The target is a retrotransposon gag domain-containing protein from Buddleja alternifolia.

Target sequence: MQNFEFHFASKRKYAKSITHLFGIRQKDDENLRSFVDHFNDEALDVQGLTNEIKINLMINVLKMGPFANALIRGRPFDMEKLMVVAQKYIYVEEINELKREGRRVQKQLKDKAPETNQS

Starting minibinder: MDALEEIKELYEEFKEKVEEYGSEEARLNFERHFWLFFAFGEHDEELAEKILEAIERRIEEKGEGDPLSFAYDMQDIQKEVAKALEEEEEEEE

Nothing here was measured at the bench: every structure and every effect on binding is a computer prediction.

The first step introduces E25T, D44E and A82I into the binder, and together they are predicted to loosen binding. Originally, E25 on helix 2 rests against the target's M64, A82 on helix 4 meets the target's F22, and D44 sits in a loop with no lasting contact. The variant cannot be placed reliably on the target. Isoleucine may crowd a spot that suits alanine, but any of the replacements could be responsible. The starting sequence remains the working design.

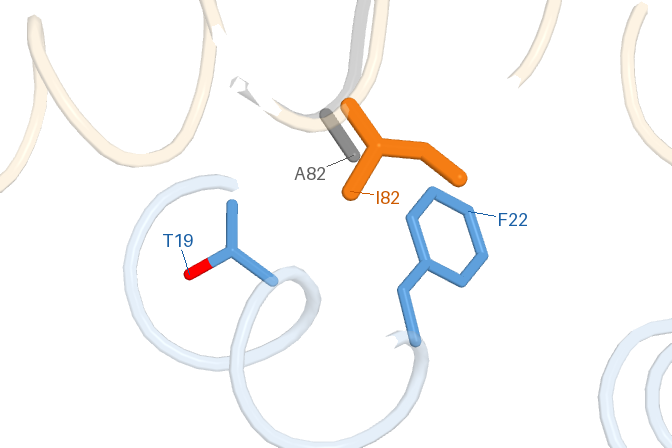
A82I near the target's T19 and F22, laid onto the earlier pose, with the old side chain gray, the new one orange and target residues blue. Dashes in these pictures mark polar contacts in a single prediction; some don't hold up in repeat predictions, and the text doesn't count them.

Checked in silico, Q75D looks like a wash. Q75 on helix 4 only grazes the target's R25, and the shorter aspartate holds no contact despite its complementary charge. The binder's K79 is no longer close to R25, but easing that pairing of like charges brings no evident benefit. The replacement is set aside.

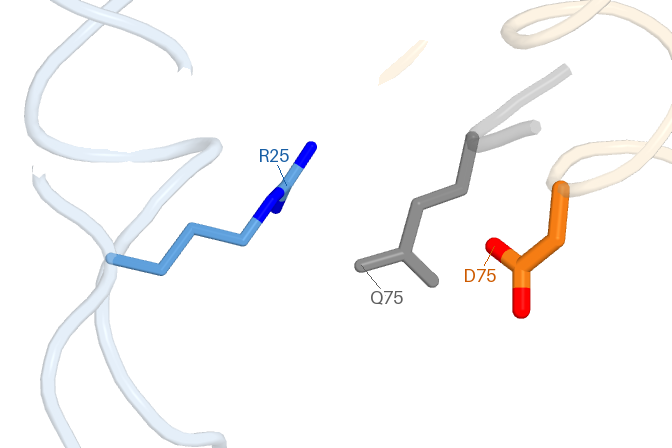
Q75D beside the target's R25.

F40V combined with Q75D seems to enhance predicted affinity. F40 on helix 2 lies against the target's I18, F22 and I53, whereas valine just brushes I53. D75 still has no stable partner. Elsewhere, the binder's Q78 gains a hydrogen bond to the target's R25, and its E89 gains one to S17. Since Q75D did little alone, F40V is the likely driver, perhaps because a smaller hydrophobic group lets the binder settle more comfortably. Both replacements enter the working design.

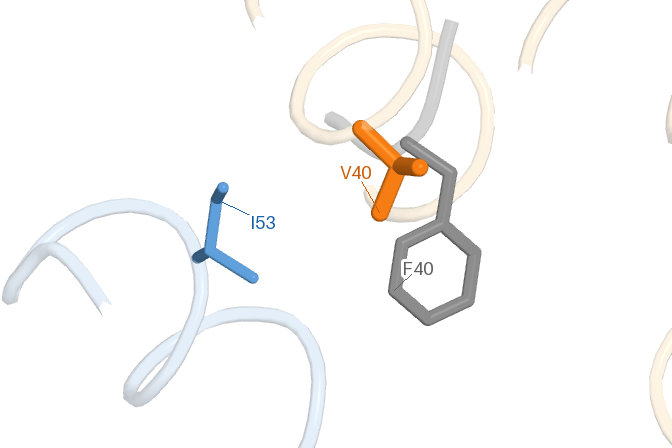
F40V near the target's I53, with the old binder laid onto the new pose.

Built into the working design, R32S, K79Y and A82H are predicted to loosen binding sharply. R32 on helix 2 hydrogen-bonds to the target's backbone at I59, N60 and L62 while lying against I59, N60, M64 and I72. On helix 4, K79 skims the target's R25 and A82 touches F22. The variant has no dependable binding position. Serine is too short to reproduce arginine's network, which makes it a natural suspect, though the other replacements may contribute. None is kept.

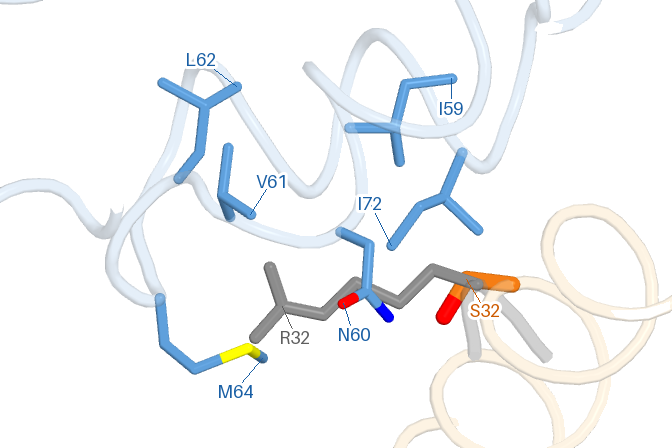
R32S among the target's I59, N60, L62, M64 and I72.

In the model, R32L with L36F looks like a major downgrade, and the pair is dropped. Leucine at 32 is hydrophobic, but its side chain cannot donate hydrogen bonds to the target's backbone. One helical turn along, L36 nestles among the target's F22, N56, L57 and N60, where a rigid ring may not fit. No convincing complex emerges, and the two effects cannot be separated.

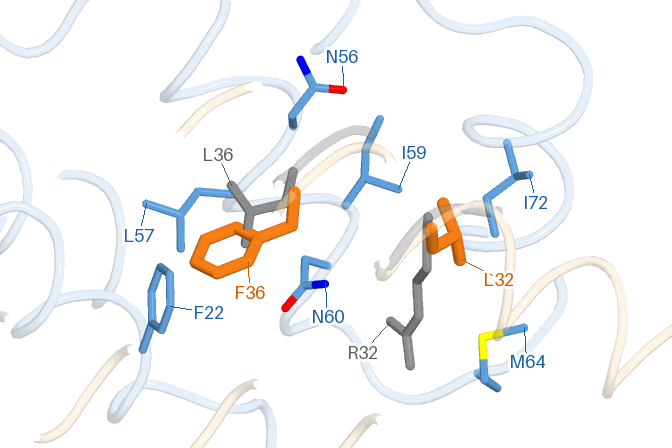
R32L and L36F laid onto the earlier pose, near the target's F22, N56, L57, I59, N60, M64 and I72.

E25H, N29R and R32Y seem to diminish predicted affinity greatly. All lie on helix 2, where E25 leans on the target's M64 and N29 makes glancing contact with it. With the replacements, the binder's placement becomes uncertain. Tyrosine is large, but its single hydroxyl probably cannot stand in for arginine's branched hydrogen-bonding tip, and an arginine at 29 does not rescue the variant. The working design is unchanged.

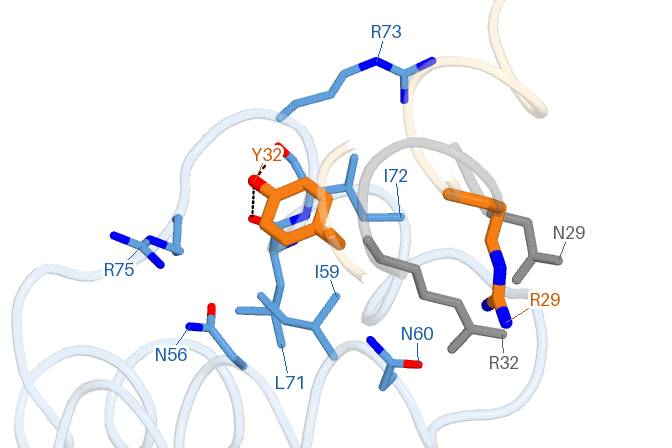
R32Y and N29R near the target's N56, I59, N60, I72 and R73.

Engineered into the working design, N29F and H43I weaken modelled binding severely. N29 sits at the fringe of the target's M64, and H43, at the far end of helix 2, rests on the target's I53. More hydrophobic side chains might seem to suit such neighbors, yet the variant finds no reliable pose. The old contacts do not explain why, and both replacements are discarded.

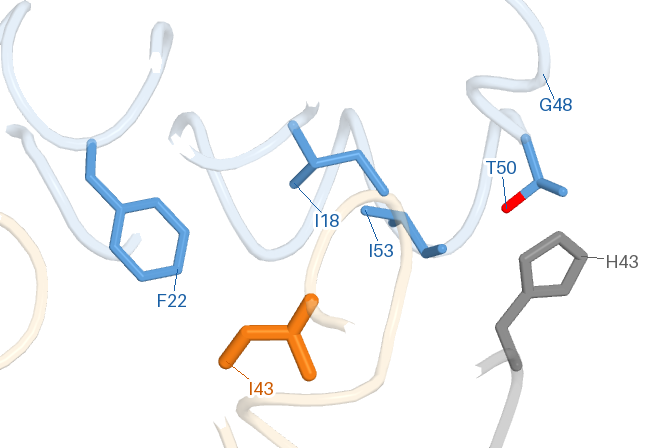
H43I laid onto the earlier pose, near the target's I18, F22, T50 and I53.

Tested computationally, L28F, L36Q and E42N look like a steep downgrade. Along helix 2, L28 contacts the target's N69, I72 and R73, L36 fills the site by F22 and L57, and E42 sits close to the similarly charged E52. The variant cannot be docked with confidence. Any relief from removing that repulsion may be outweighed by extra bulk at 28 or a polar amide at 36. The set is not retained.

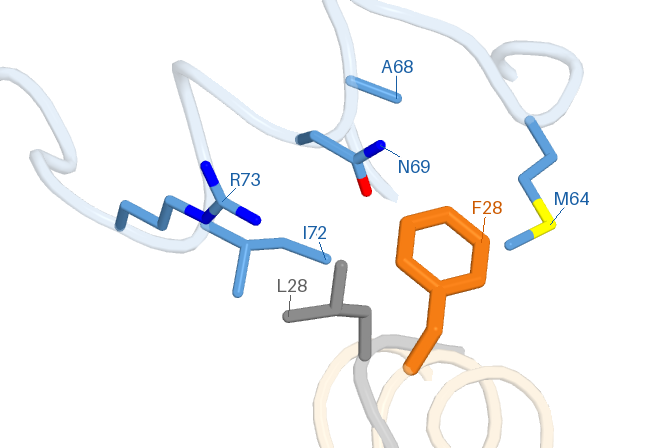
L28F near the target's M64, N69, I72 and R73.

L36N alone seems to cut predicted affinity drastically, so leucine stays. Its contacts with the target's F22, N56, L57 and N60 give way to a complex with no trustworthy arrangement. Asparagine is close to leucine in shape but polar, and burying it beside F22 and L57 would probably be costly. Together with the phenylalanine and glutamine variants, this suggests the site wants an aliphatic side chain of about leucine's size.

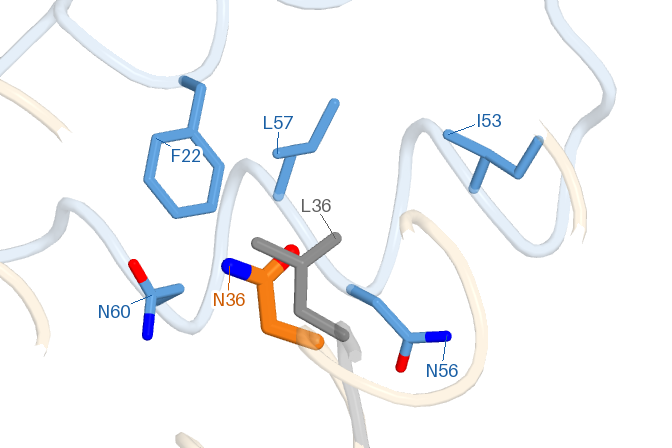
L36N among the target's F22, I53, N56, L57 and N60.

Introduced on its own, H33Y is predicted to loosen binding dramatically. H33 on helix 2 only just reaches the target's N60, yet with tyrosine there the binder has no well-defined place on the target. So light a contact does not account for the loss, although the larger ring could disturb the neighboring R32 and L36, which also meet N60. Histidine is retained.

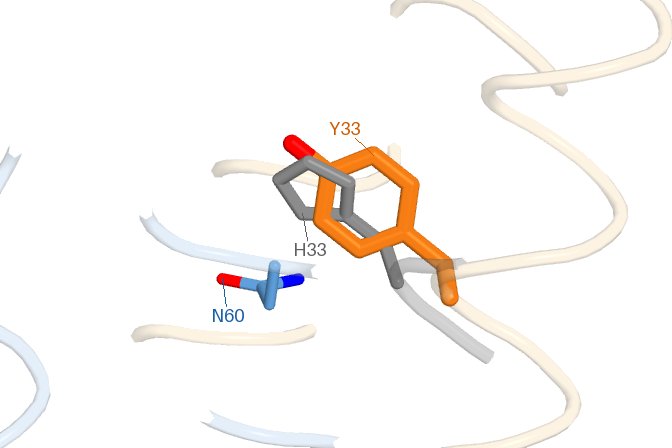
H33Y beside the target's N60.

Checked in silico, V40T with E93R looks like a large step down. V40 lightly touches the target's I53, while E93, at the binder's C-terminus, has no regular partner. The variant yields no credible pose. Threonine exchanges one of valine's methyl groups for a hydroxyl, which may be unwelcome on this hydrophobic patch, but the charge reversal at 93 cannot be ruled out. Neither is carried forward.

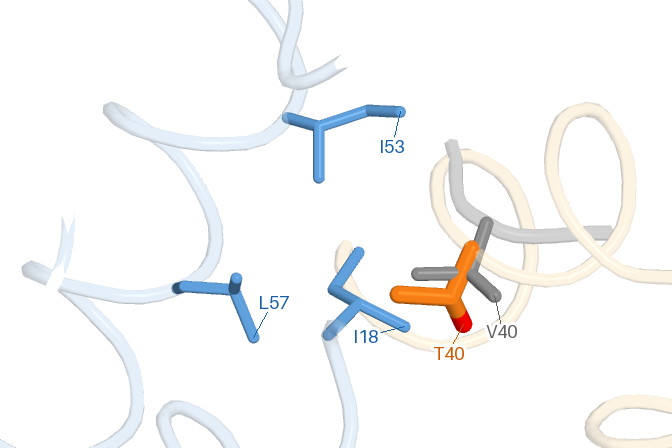
V40T near the target's I18, I53 and L57.

E42R seems to leave predicted affinity intact. On helix 2, it turns a like-charge pairing with the target's E52 into a salt bridge. The binder's A39 also picks up the target's N56, and its A82 picks up T19. The chemistry looks favorable, but salt bridges near solvent often gain little because water competes for both partners. The working design keeps E42.

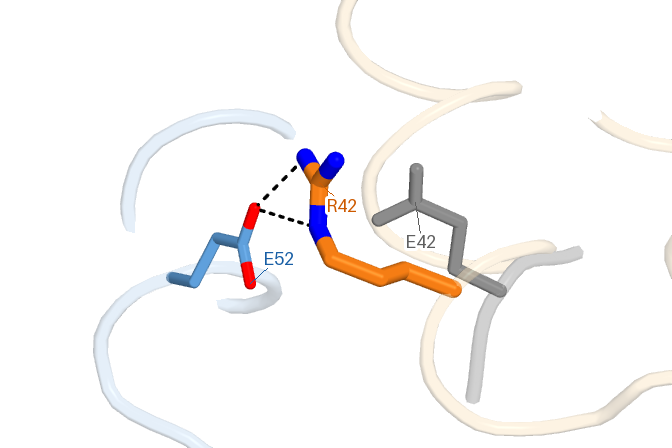
E42R beside the target's E52.

Placed in the working design, N29S and A39N are expected to loosen binding substantially. N29 has only a faint contact with the target's M64, while A39, also on helix 2, lies against the target's E52. The variant's position is unresolved. Alanine may allow a close approach that asparagine obstructs, and both new residues favor helices less than alanine does, but neither replacement is isolated. Both are left behind.

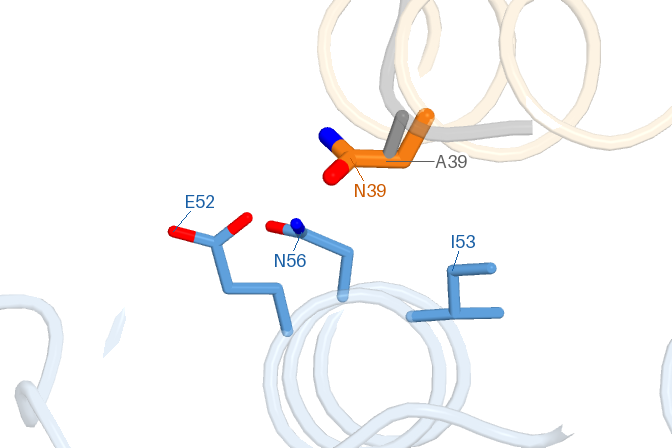
A39N near the target's E52, I53 and N56.

By computation, E92H looks like a wash. Position 92 lies at the end of helix 4, and neither glutamate nor histidine holds a consistent contact with the target in this design. With little to lose or gain, a neutral result makes sense, and the glutamate stays.

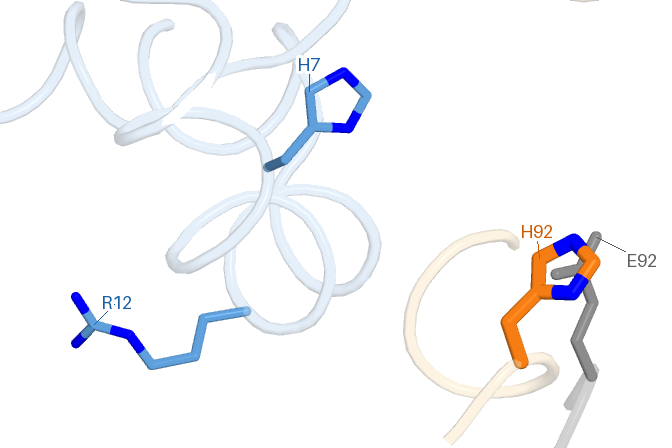
E92H with the target's H7 and R12.

Q78K seems to raise predicted affinity. On helix 4, lysine preserves glutamine's contact with the target's F22 but hydrogen-bonds to N60 instead of R25. The target's R25 now forms a salt bridge with the binder's D75, and the binder's A39 reaches N56. In exchange, the binder's A82 loses F22 and its E89 loses S17. Lysine's long hydrocarbon stem and charged tip appear well suited to spanning F22 and N60, perhaps freeing R25 for the aspartate. Q78K joins the working design.

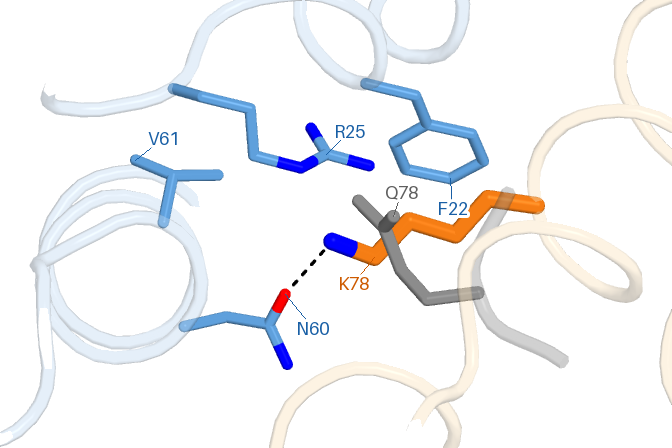
Q78K among the target's F22, R25, N60 and V61.

Engineered into this working design, N29F, D75E and A82M are predicted to loosen binding considerably. N29 had been resting on the target's M64 and D75 pairing with R25, and neither new residue keeps a stable contact. M82 does reach the target's F22, where alanine only skirted T19. However, the pose shifts, and the binder's R32 loses its contacts with I59 and M64 and its hydrogen bond to the N60 backbone. A local gain apparently cannot pay for that disruption, so the set is rejected.

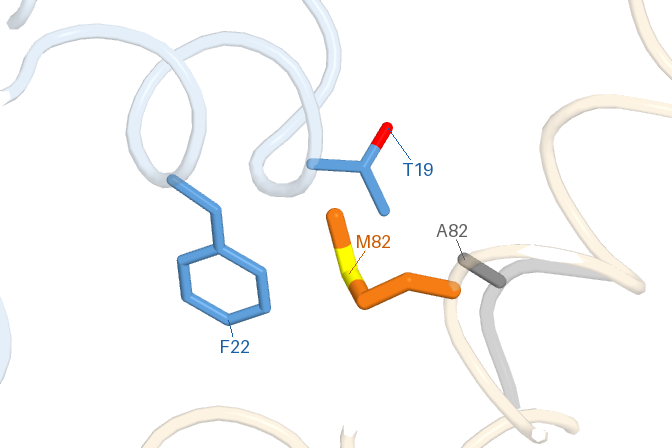
A82M near the target's T19 and F22, with the old binder laid onto the new pose.

Checked in silico, L28V, W35Y and E42R look like an upgrade. Valine at 28 keeps the target's I72 and trades N69 and R73 for M64. Tyrosine at 35 keeps the target's R75 but gives up I72, and R42 replaces the repulsion with E52 by close contact and a salt bridge. The binder's H33, V40 and H43 settle against the target's N60, I53 and T50, respectively, although R32's hydrogen bond to the N60 backbone drops out in this comparison. E42R was neutral in an earlier background, so the smaller side chains may help by seating helix 2 more snugly, but the credit belongs to the group. All are carried forward.

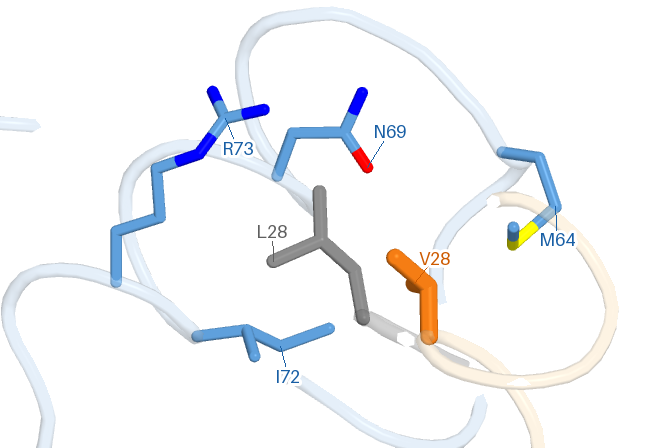
L28V near the target's M64, N69, I72 and R73.

F30L, H33Y and L47K seem to reduce predicted affinity sharply. F30 has no persistent target contact, but H33 now touches and hydrogen-bonds to the target's N60, and L47 on helix 3 lies across A15, I18 and T19. The variant has no reliable bound arrangement. H33Y was damaging alone and may be enough to explain this, while lysine at 47 would also put a charge on a largely hydrophobic patch. The working design stands.

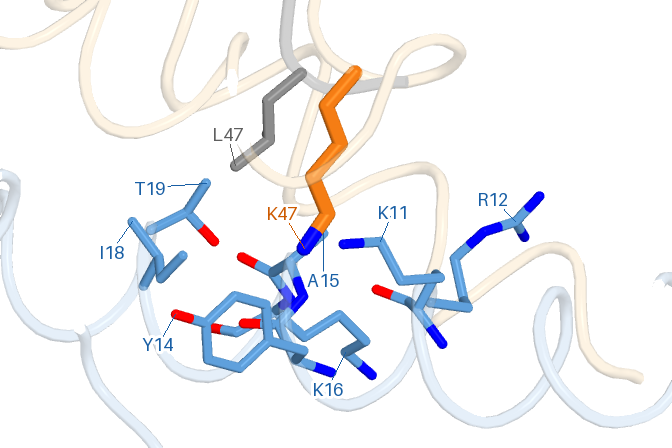
L47K laid onto the earlier pose, near the target's A15, K16, I18 and T19.

The best design overall carries L28V, W35Y, F40V, E42R, Q75D and Q78K. Its interface is modelled with confidence, and it is predicted to bind far better than the starting design.

Final sequence: MDALEEIKELYEEFKEKVEEYGSEEARVNFERHFYLFFAVGRHDEELAEKILEAIERRIEEKGEGDPLSFAYDMDDIKKEVAKALEEEEEEEE

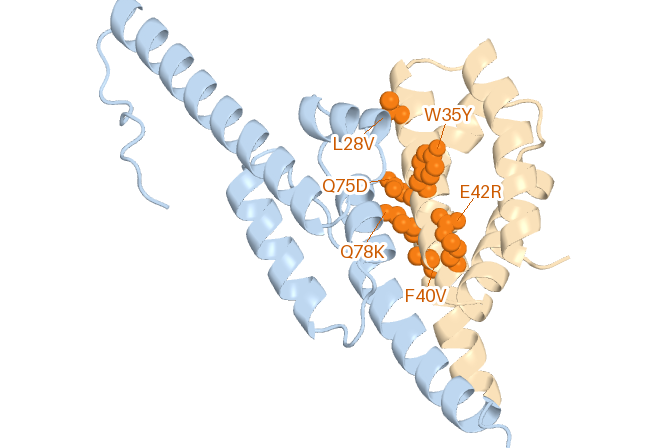
The final complex, with the target pale blue, the binder pale orange and side chains that differ from the start as orange spheres.

The predictions favor a binder whose helix 2 fits closely against the target, centered on R32 and L36. Arginine at 32 reaches the target's backbone at I59, N60 and L62, with the N60 bond present again in the final model, and every variant lacking it fares much worse. Leucine at 36 suits the site by the target's F22 and L57, and H33 adds a hydrogen bond to N60. Around them, modest side chains appear preferable: valine at 28 against the target's M64 and I72, alanine at 39 against E52, I53 and N56, and valine at 40 against F22 and I53. The binder's Y35 meets the target's R75, and its H43 meets T50 and I53.

From the other helices, the models favor lysine at 78 spanning the target's F22 and N60, alanine at 82 beside T19, and leucines at 47 and 85 over the patch around A15 and T19. Complementary charges line the rim, pairing binder E24 with target R73, R42 with E52, D75 with R25, E89 with K16, and both E46 and E92 with R12, though a new salt bridge alone need not improve predicted binding. The changes to avoid are replacing R32, making 36 polar and putting tyrosine at 33. On less direct evidence, the predictions also discourage polar groups at 39, 40 and 47 and added bulk at 28, 29 and 82.